Nanobody mutations at an acidic surface of a DsrE family protein

This site on a DsrE family protein posed a problem of mixed chemistry. Acidic side chains, which are costly to take out of water without a polar partner, lay beside hydrophobic residues and exposed backbone. All structures and binding effects here were computed, and only experiments could confirm them.

Target sequence: MVNAAIVILAGTESHADTGRLVNGLEAAKEFAENDEDELELIFDGAGTQWVEELEDEDHDYHDLYESVQDEAAVCDYCAGAFGVDDAVEDQGLVRIDENEGHPSVRSMVDDDYEIITF

Starting nanobody: QVQLVESGGGMVQPGGSLRLSCAASGFLFSTYAMSWVRRAPGKGPEWVSVIEANTNTTSYADSVEGRFTISRDNAKNTLYLQMNSLKPEDTALYYCARSKKQDPDDIDYWGQGTQVTVSS

A model of the two together, with the target as the first chain:
Amino acid sequence: MVNAAIVILAGTESHADTGRLVNGLEAAKEFAENDEDELELIFDGAGTQWVEELEDEDHDYHDLYESVQDEAAVCDYCAGAFGVDDAVEDQGLVRIDENEGHPSVRSMVDDDYEIITF
Amino acid sequence: QVQLVESGGGMVQPGGSLRLSCAASGFLFSTYAMSWVRRAPGKGPEWVSVIEANTNTTSYADSVEGRFTISRDNAKNTLYLQMNSLKPEDTALYYCARSKKQDPDDIDYWGQGTQVTVSS
């Protein structure tokens, strides 16, 4: 039993960024497929842009995103800053604002989450 | 390990009030919709109320609307149910429940419950 927080920070501008996203989503999927694990999948910073881009059914990684979408949450401040509020609302994604509009890393550590950033 | 521990139940006369609490641990409480569900003697589970994670939007069963108030304190990882104007038909075992993020109606964890008894 593991508590894991997979945090997607990589933006959407390059192939390297896409590679980080995919590795992060595959890691999230591995945890999600183990019923004894607790998973938080968090899109933060420029990474919040992915929830809008991946909603496109024709995107190569749309199906991978959908497989873990139920686990997803977004940084509240960053969703606004990167202009993805509509996508977040349309998908019903949870917005995390515990630390001045951002996720609270300290709270996740206190709850024994392994925090892994991509 | 997800834990949900209810407290605050007891005996009260009709018209009285009780406040139930649910202490949550082992998960990121603020990111989940939380619910109260009750089971009256001889009946199946009845949904009472839900509070959504982000918006704190609340919904109530028709039978309790206007009398019960659900709330949460994310800093304390605690869910509450304020029950006013209690009636004998509110007698039940009250459970704290965690909903899956995608569906407030789809519960994946339950507490052990706290008994509420309304009688003269």

Numbering runs sequentially along each chain, without an antibody scheme, and every mutation was in the binder. Each variant was made from and compared with the baseline, the best design so far, initially the starting nanobody.

The first mutation, N54S in CDR2, replaced an asparagine that lay against target R95 and hydrogen-bonded to its backbone. The predicted hold was neither tighter nor looser. Serine kept that bond, suggesting that either side chain could supply it.

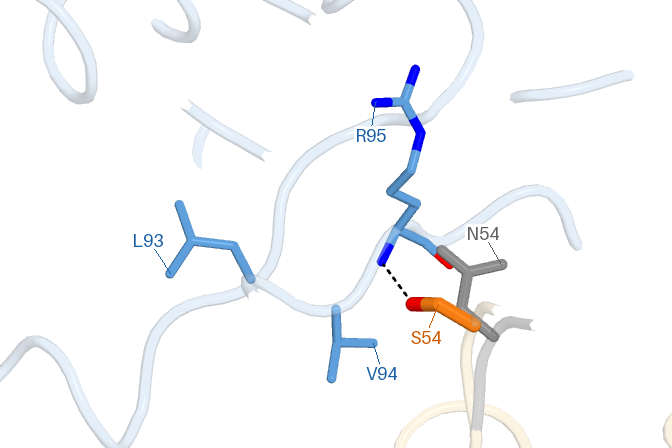
N54S near target L93, V94 and R95, with the old side chain gray, the new one orange and target residues blue. The close-ups each come from a single predicted structure, whose polar contacts are dashed; the description keeps to bonds found in a majority of the models.

Q102Y replaced a CDR3 glutamine resting on target D70. It left the modelled interaction about as strong as before. Tyrosine rested on the same residue, its ring apparently adding little.

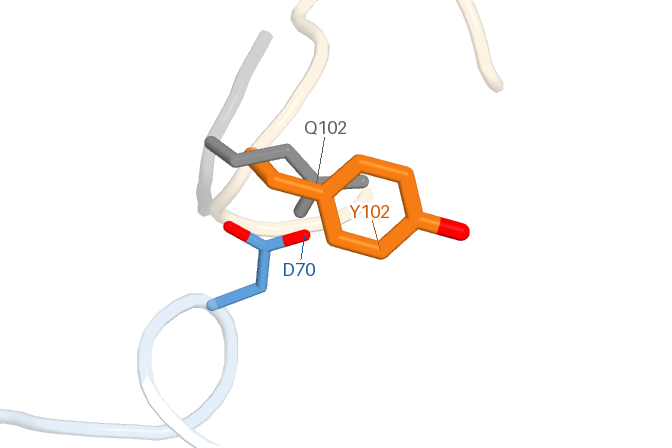
Q102Y beside target D70.

L28F+S30Y+Y32R altered CDR1, where L28 touched target E40 and M108, S30 hydrogen-bonded to target E98, and Y32 grazed the surface. Introducing them left predicted binding intact. The new rings reached target I96 and R32 formed a salt bridge with target E38, while contacts with target M1 and R95 were lost. The starting design remained the baseline.

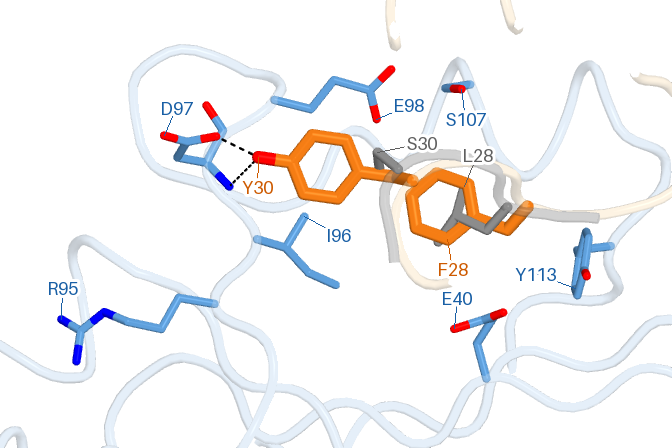
L28F and S30Y near target E40, I96, E98 and Y113.

In S30I+N54S+T57A, the old serine had bonded to target E98 and the asparagine to target R95, while CDR2's T57 had no steady partner. Predicted binding far surpassed that of the baseline, and all three mutations were carried forward. I30 lay against target I96 and E98, and S54 bonded to the backbone of target G92 and L93. Since N54S alone had been neutral, hydrophobic packing by I30 may have cooperated with the serine's new bonds, though no single mutation could be credited.

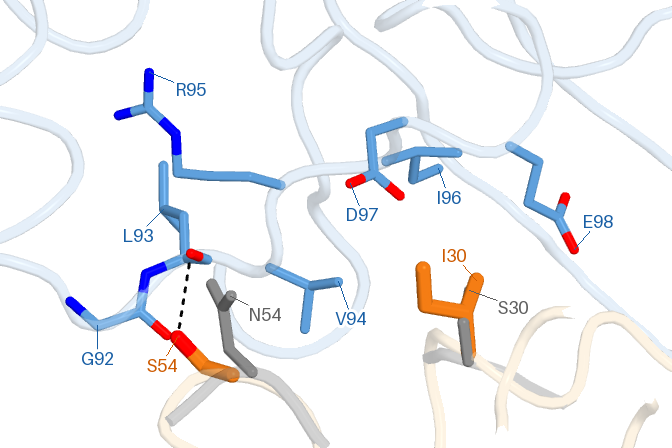
N54S and S30I near target G92, L93, I96 and E98, with the old binder laid onto the new pose.

E52M+K100R+Q102T changed two residues without steady contacts, in CDR2 and CDR3, plus Q102, which now hydrogen-bonded to target E71. The computed hold was looser. R100 gained a salt bridge to target E71, but T102 barely reached the target, and binder Y32, S54 and K101 each lost a hydrogen bond, perhaps outweighing the gain.

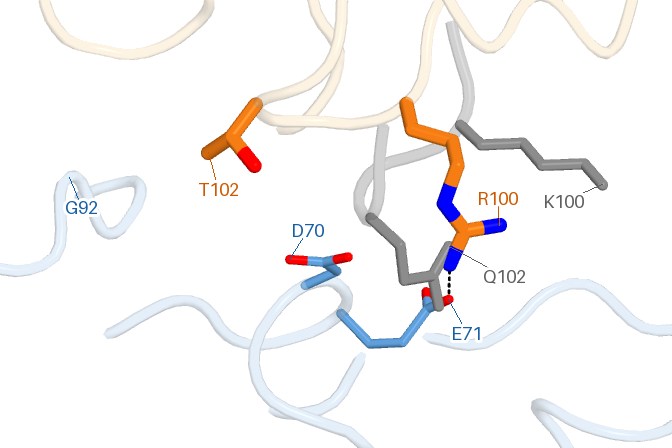
Q102T and K100R near target D70, E71 and G92, with the old binder laid onto the new pose.

G26A+F27G+K101L replaced two peripheral CDR1 residues and a CDR3 lysine that paired with target E40 and bonded to the backbone of target L39. The combination greatly weakened the predicted interaction, leaving no reliable pose. Leucine could make neither polar contact, although altered CDR1 flexibility might also have mattered.

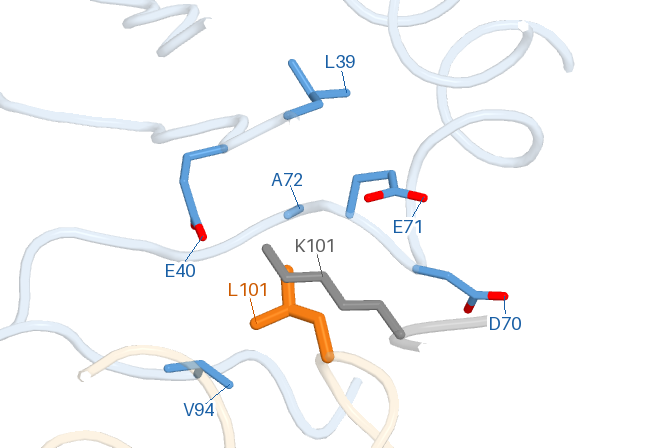
K101L near target L39, E40 and E71.

T55D changed a CDR2 threonine with no steady target contact. Introducing it raised predicted binding, and it joined the baseline. Aspartate had no steady partner either, so the contacts did not explain the gain.

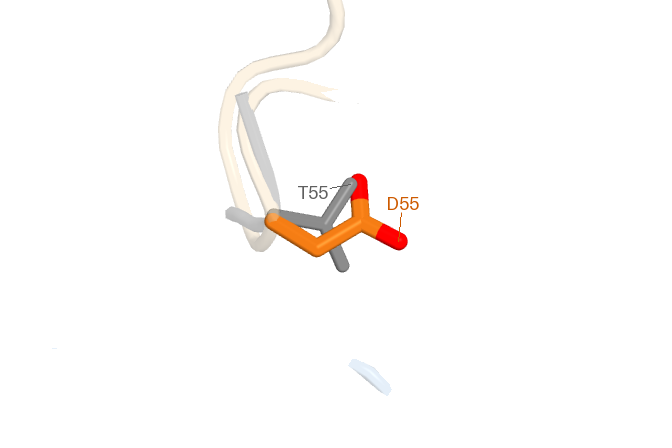
T55D, with no target residue close enough to draw.

In I30S+A53P+Q102R, the old residues had respectively covered target I96, grazed target V94 and bonded to target E71. Predicted binding trailed the baseline by far. S30 returned to target E98, P53 met target V94, and R102 paired with target D70. The new salt bridge apparently could not offset lost isoleucine packing or a proline constraint on CDR2.

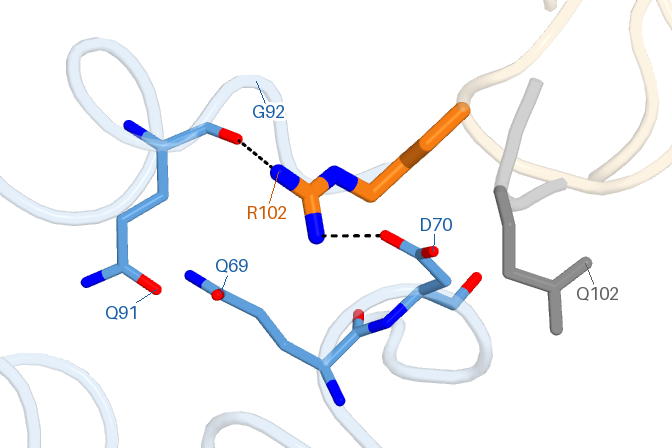
Q102R near target Q69, D70 and Q91, with the old binder laid onto the new pose.

Next came Q102T alone, replacing the glutamine bonded to target E71. The modelled hold stayed about the same. Threonine scarcely reached target D70 and E71, suggesting that the bond was dispensable.

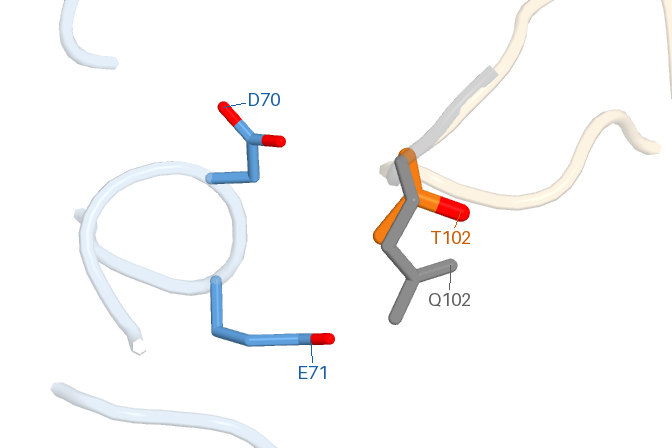
Q102T near target D70 and E71.

L28Y+Y32K+A53R replaced the leucine on target E40 and M108, the tyrosine bonded to target E38, and the alanine near target V94. It weakened the predicted interaction. Y28 added hydrogen bonds and R53 met target V94, while K32 paired with target E40 and binder K101 switched to target E71. The two lysines may have competed for one carboxylate.

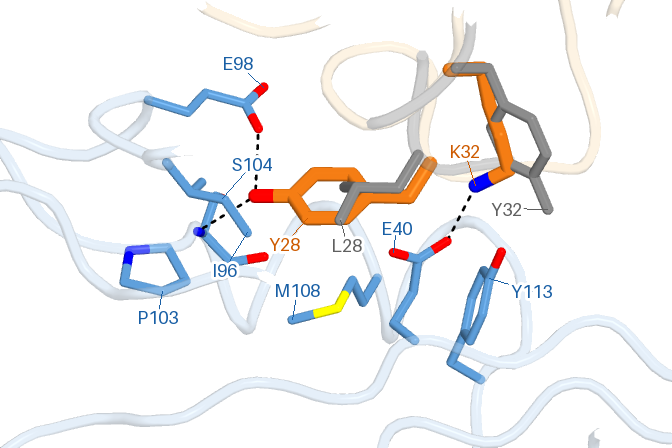
L28Y and Y32K near target E40, E98, S104 and Y113.

T31E+R98F+Y109G changed a CDR1 threonine touching target E40 and I96, a CDR3 arginine paired with target E38, and a marginal CDR3 tyrosine. Introducing them sharply lowered predicted binding, and no dependable pose emerged. Removing a positive charge while adding a negative one beside these glutamates was a plausible cause.

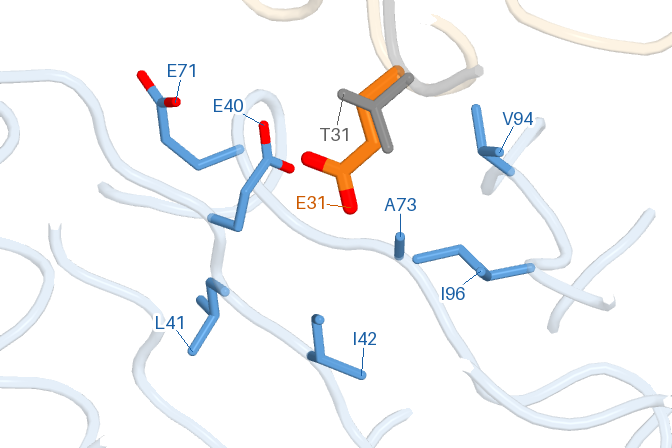
T31E near target E40, V94 and I96, with the variant laid onto the earlier design's pose.

T31W+K101Y+Y109H replaced the same threonine and tyrosine, along with the lysine paired with target E40. Computed binding fell far behind the baseline. Without a trustworthy pose, crowding by tryptophan and loss of the lysine's charge remained only possible explanations.

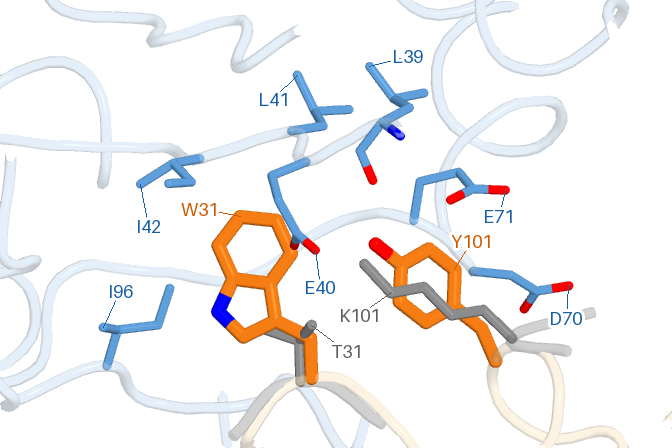
K101Y and T31W near target L39, E40 and I96, with the variant laid onto the earlier design's pose.

S54I replaced the serine that touched target G92 and V94 and bonded to the former's backbone. The predicted hold loosened. Isoleucine touched both residues but lacked the hydrogen bond, pointing to a role for the small side chain's hydroxyl.

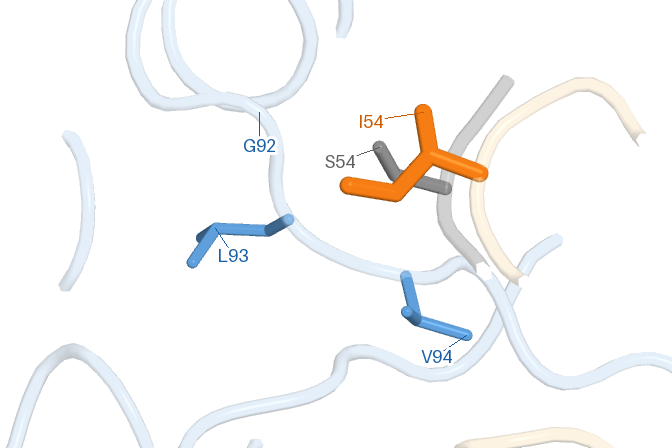
S54I near target G92, L93 and V94.

F27K+Y32N+K101Y changed the peripheral F27 and the partners of target E38 and E40. It greatly weakened the modelled interaction, and the binder could not be placed confidently. Every variant lacking K101 had fared this way, which implicated the lysine without isolating it.

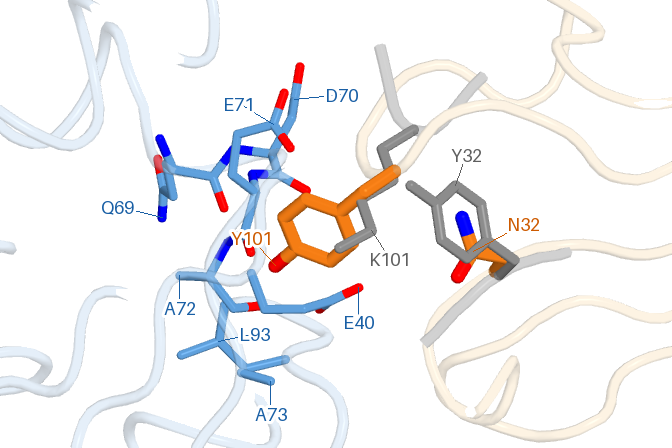
K101Y and Y32N near target E40, D70 and E71, with the variant laid onto the earlier design's pose.

A53S added a hydroxyl to the CDR2 alanine that grazed target V94. Introducing it lowered predicted binding. Serine still only grazed that valine, and binder L28 lost contact with target M108. A polar group may have suited this hydrophobic neighbor poorly.

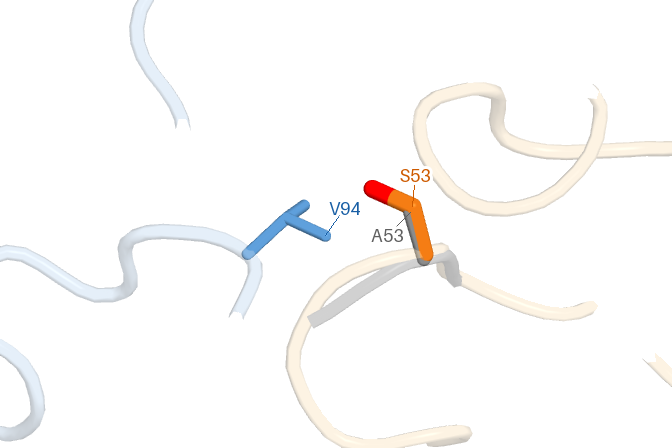
A53S beside target V94.

In A53D+S54F+Q102E, the old residues had respectively grazed target V94 and bonded to target G92 and E71. Predicted binding trailed far behind the baseline. D53 and F54 both lay against target V94, without the backbone bond, and E102 sat near target E71, where like charges probably repelled.

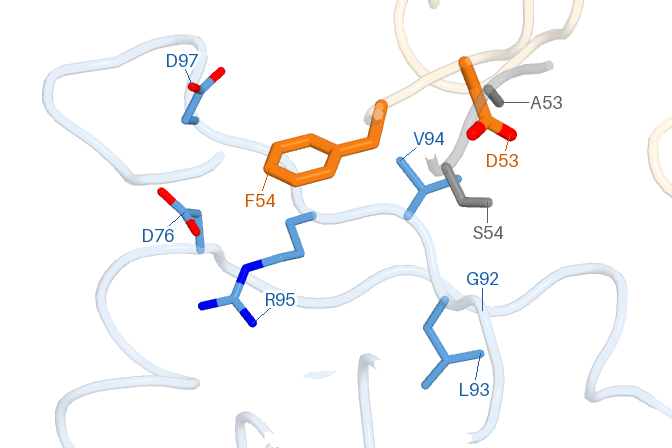
S54F and A53D near target G92, V94 and R95.

I30L+A53V+S54N made conservative changes to residues facing target I96, V94 and G92, respectively. The computed hold was looser. L30 and V53 made hydrophobic contacts, but N54 bonded to the backbone of target R95, and binder L28 left target M108. Shape seemed to matter as well as chemical class.

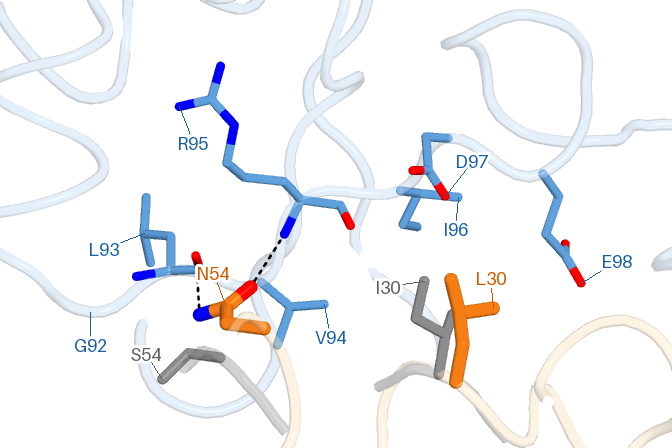
I30L and S54N near target G92, R95, I96 and E98.

G26L+Y32N+S54E replaced a peripheral glycine and the residues bonded to target E38 and G92. It greatly weakened the predicted interaction. The pose shifted and both bonds disappeared, perhaps because asparagine was too short and glutamate could not donate a hydrogen bond to a backbone carbonyl.

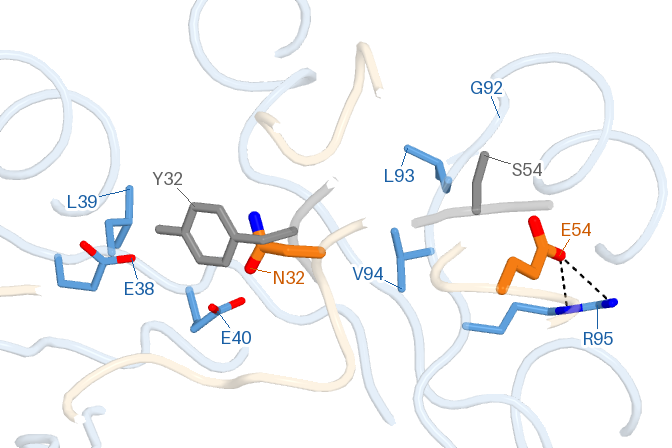
S54E and Y32N near target E38, G92 and L93.

S99A changed a CDR3 serine with no steady target contact. Introducing it left predicted binding intact, and it was not kept. Alanine likewise found no partner.

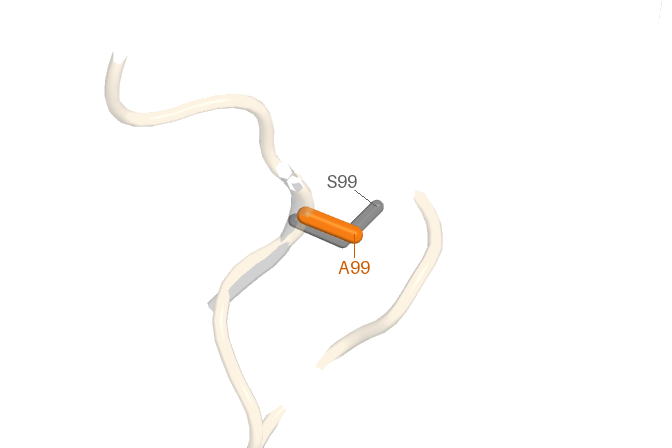
S99A, with no target residue close enough to draw.

The best design overall was S30I+N54S+T55D+T57A, predicted to bind far better than the start, with moderate confidence in its modelled interface.

Final sequence: QVQLVESGGGMVQPGGSLRLSCAASGFLFITYAMSWVRRAPGKGPEWVSVIEASDNATSYADSVEGRFTISRDNAKNTLYLQMNSLKPEDTALYYCARSKKQDPDDIDYWGQGTQVTVSS

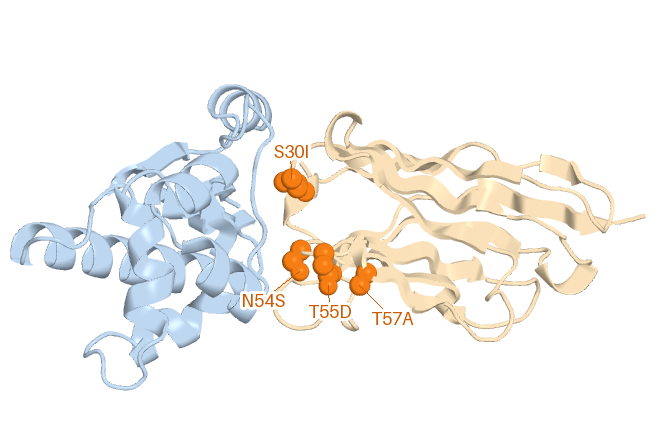
The final complex, with the target pale blue, the binder pale orange and side chains that differ from the start as orange spheres.

The predictions favored a binder that met target E38 and E40 with positive charges at R98 and K101 and hydrogen bonds from T31 and Y32, while L28 and I30 covered target M108 and I96. Those binder positions were only changed in combinations, so their individual roles remained inferences. Single mutations supported alanine over serine at binder position 53, serine over isoleucine at 54, and, for unexplained reasons, aspartate at 55. Position 102 tolerated tyrosine or threonine, and 99 tolerated alanine.

The predictions disfavored variants that removed R98 or K101, put acids beside the target's glutamates, or enlarged positions 31, 53 or 54 relative to the final design. Extra salt bridges and aromatic contacts did not reliably help, so the modelled preference was for compact packing with the existing charge pairs preserved.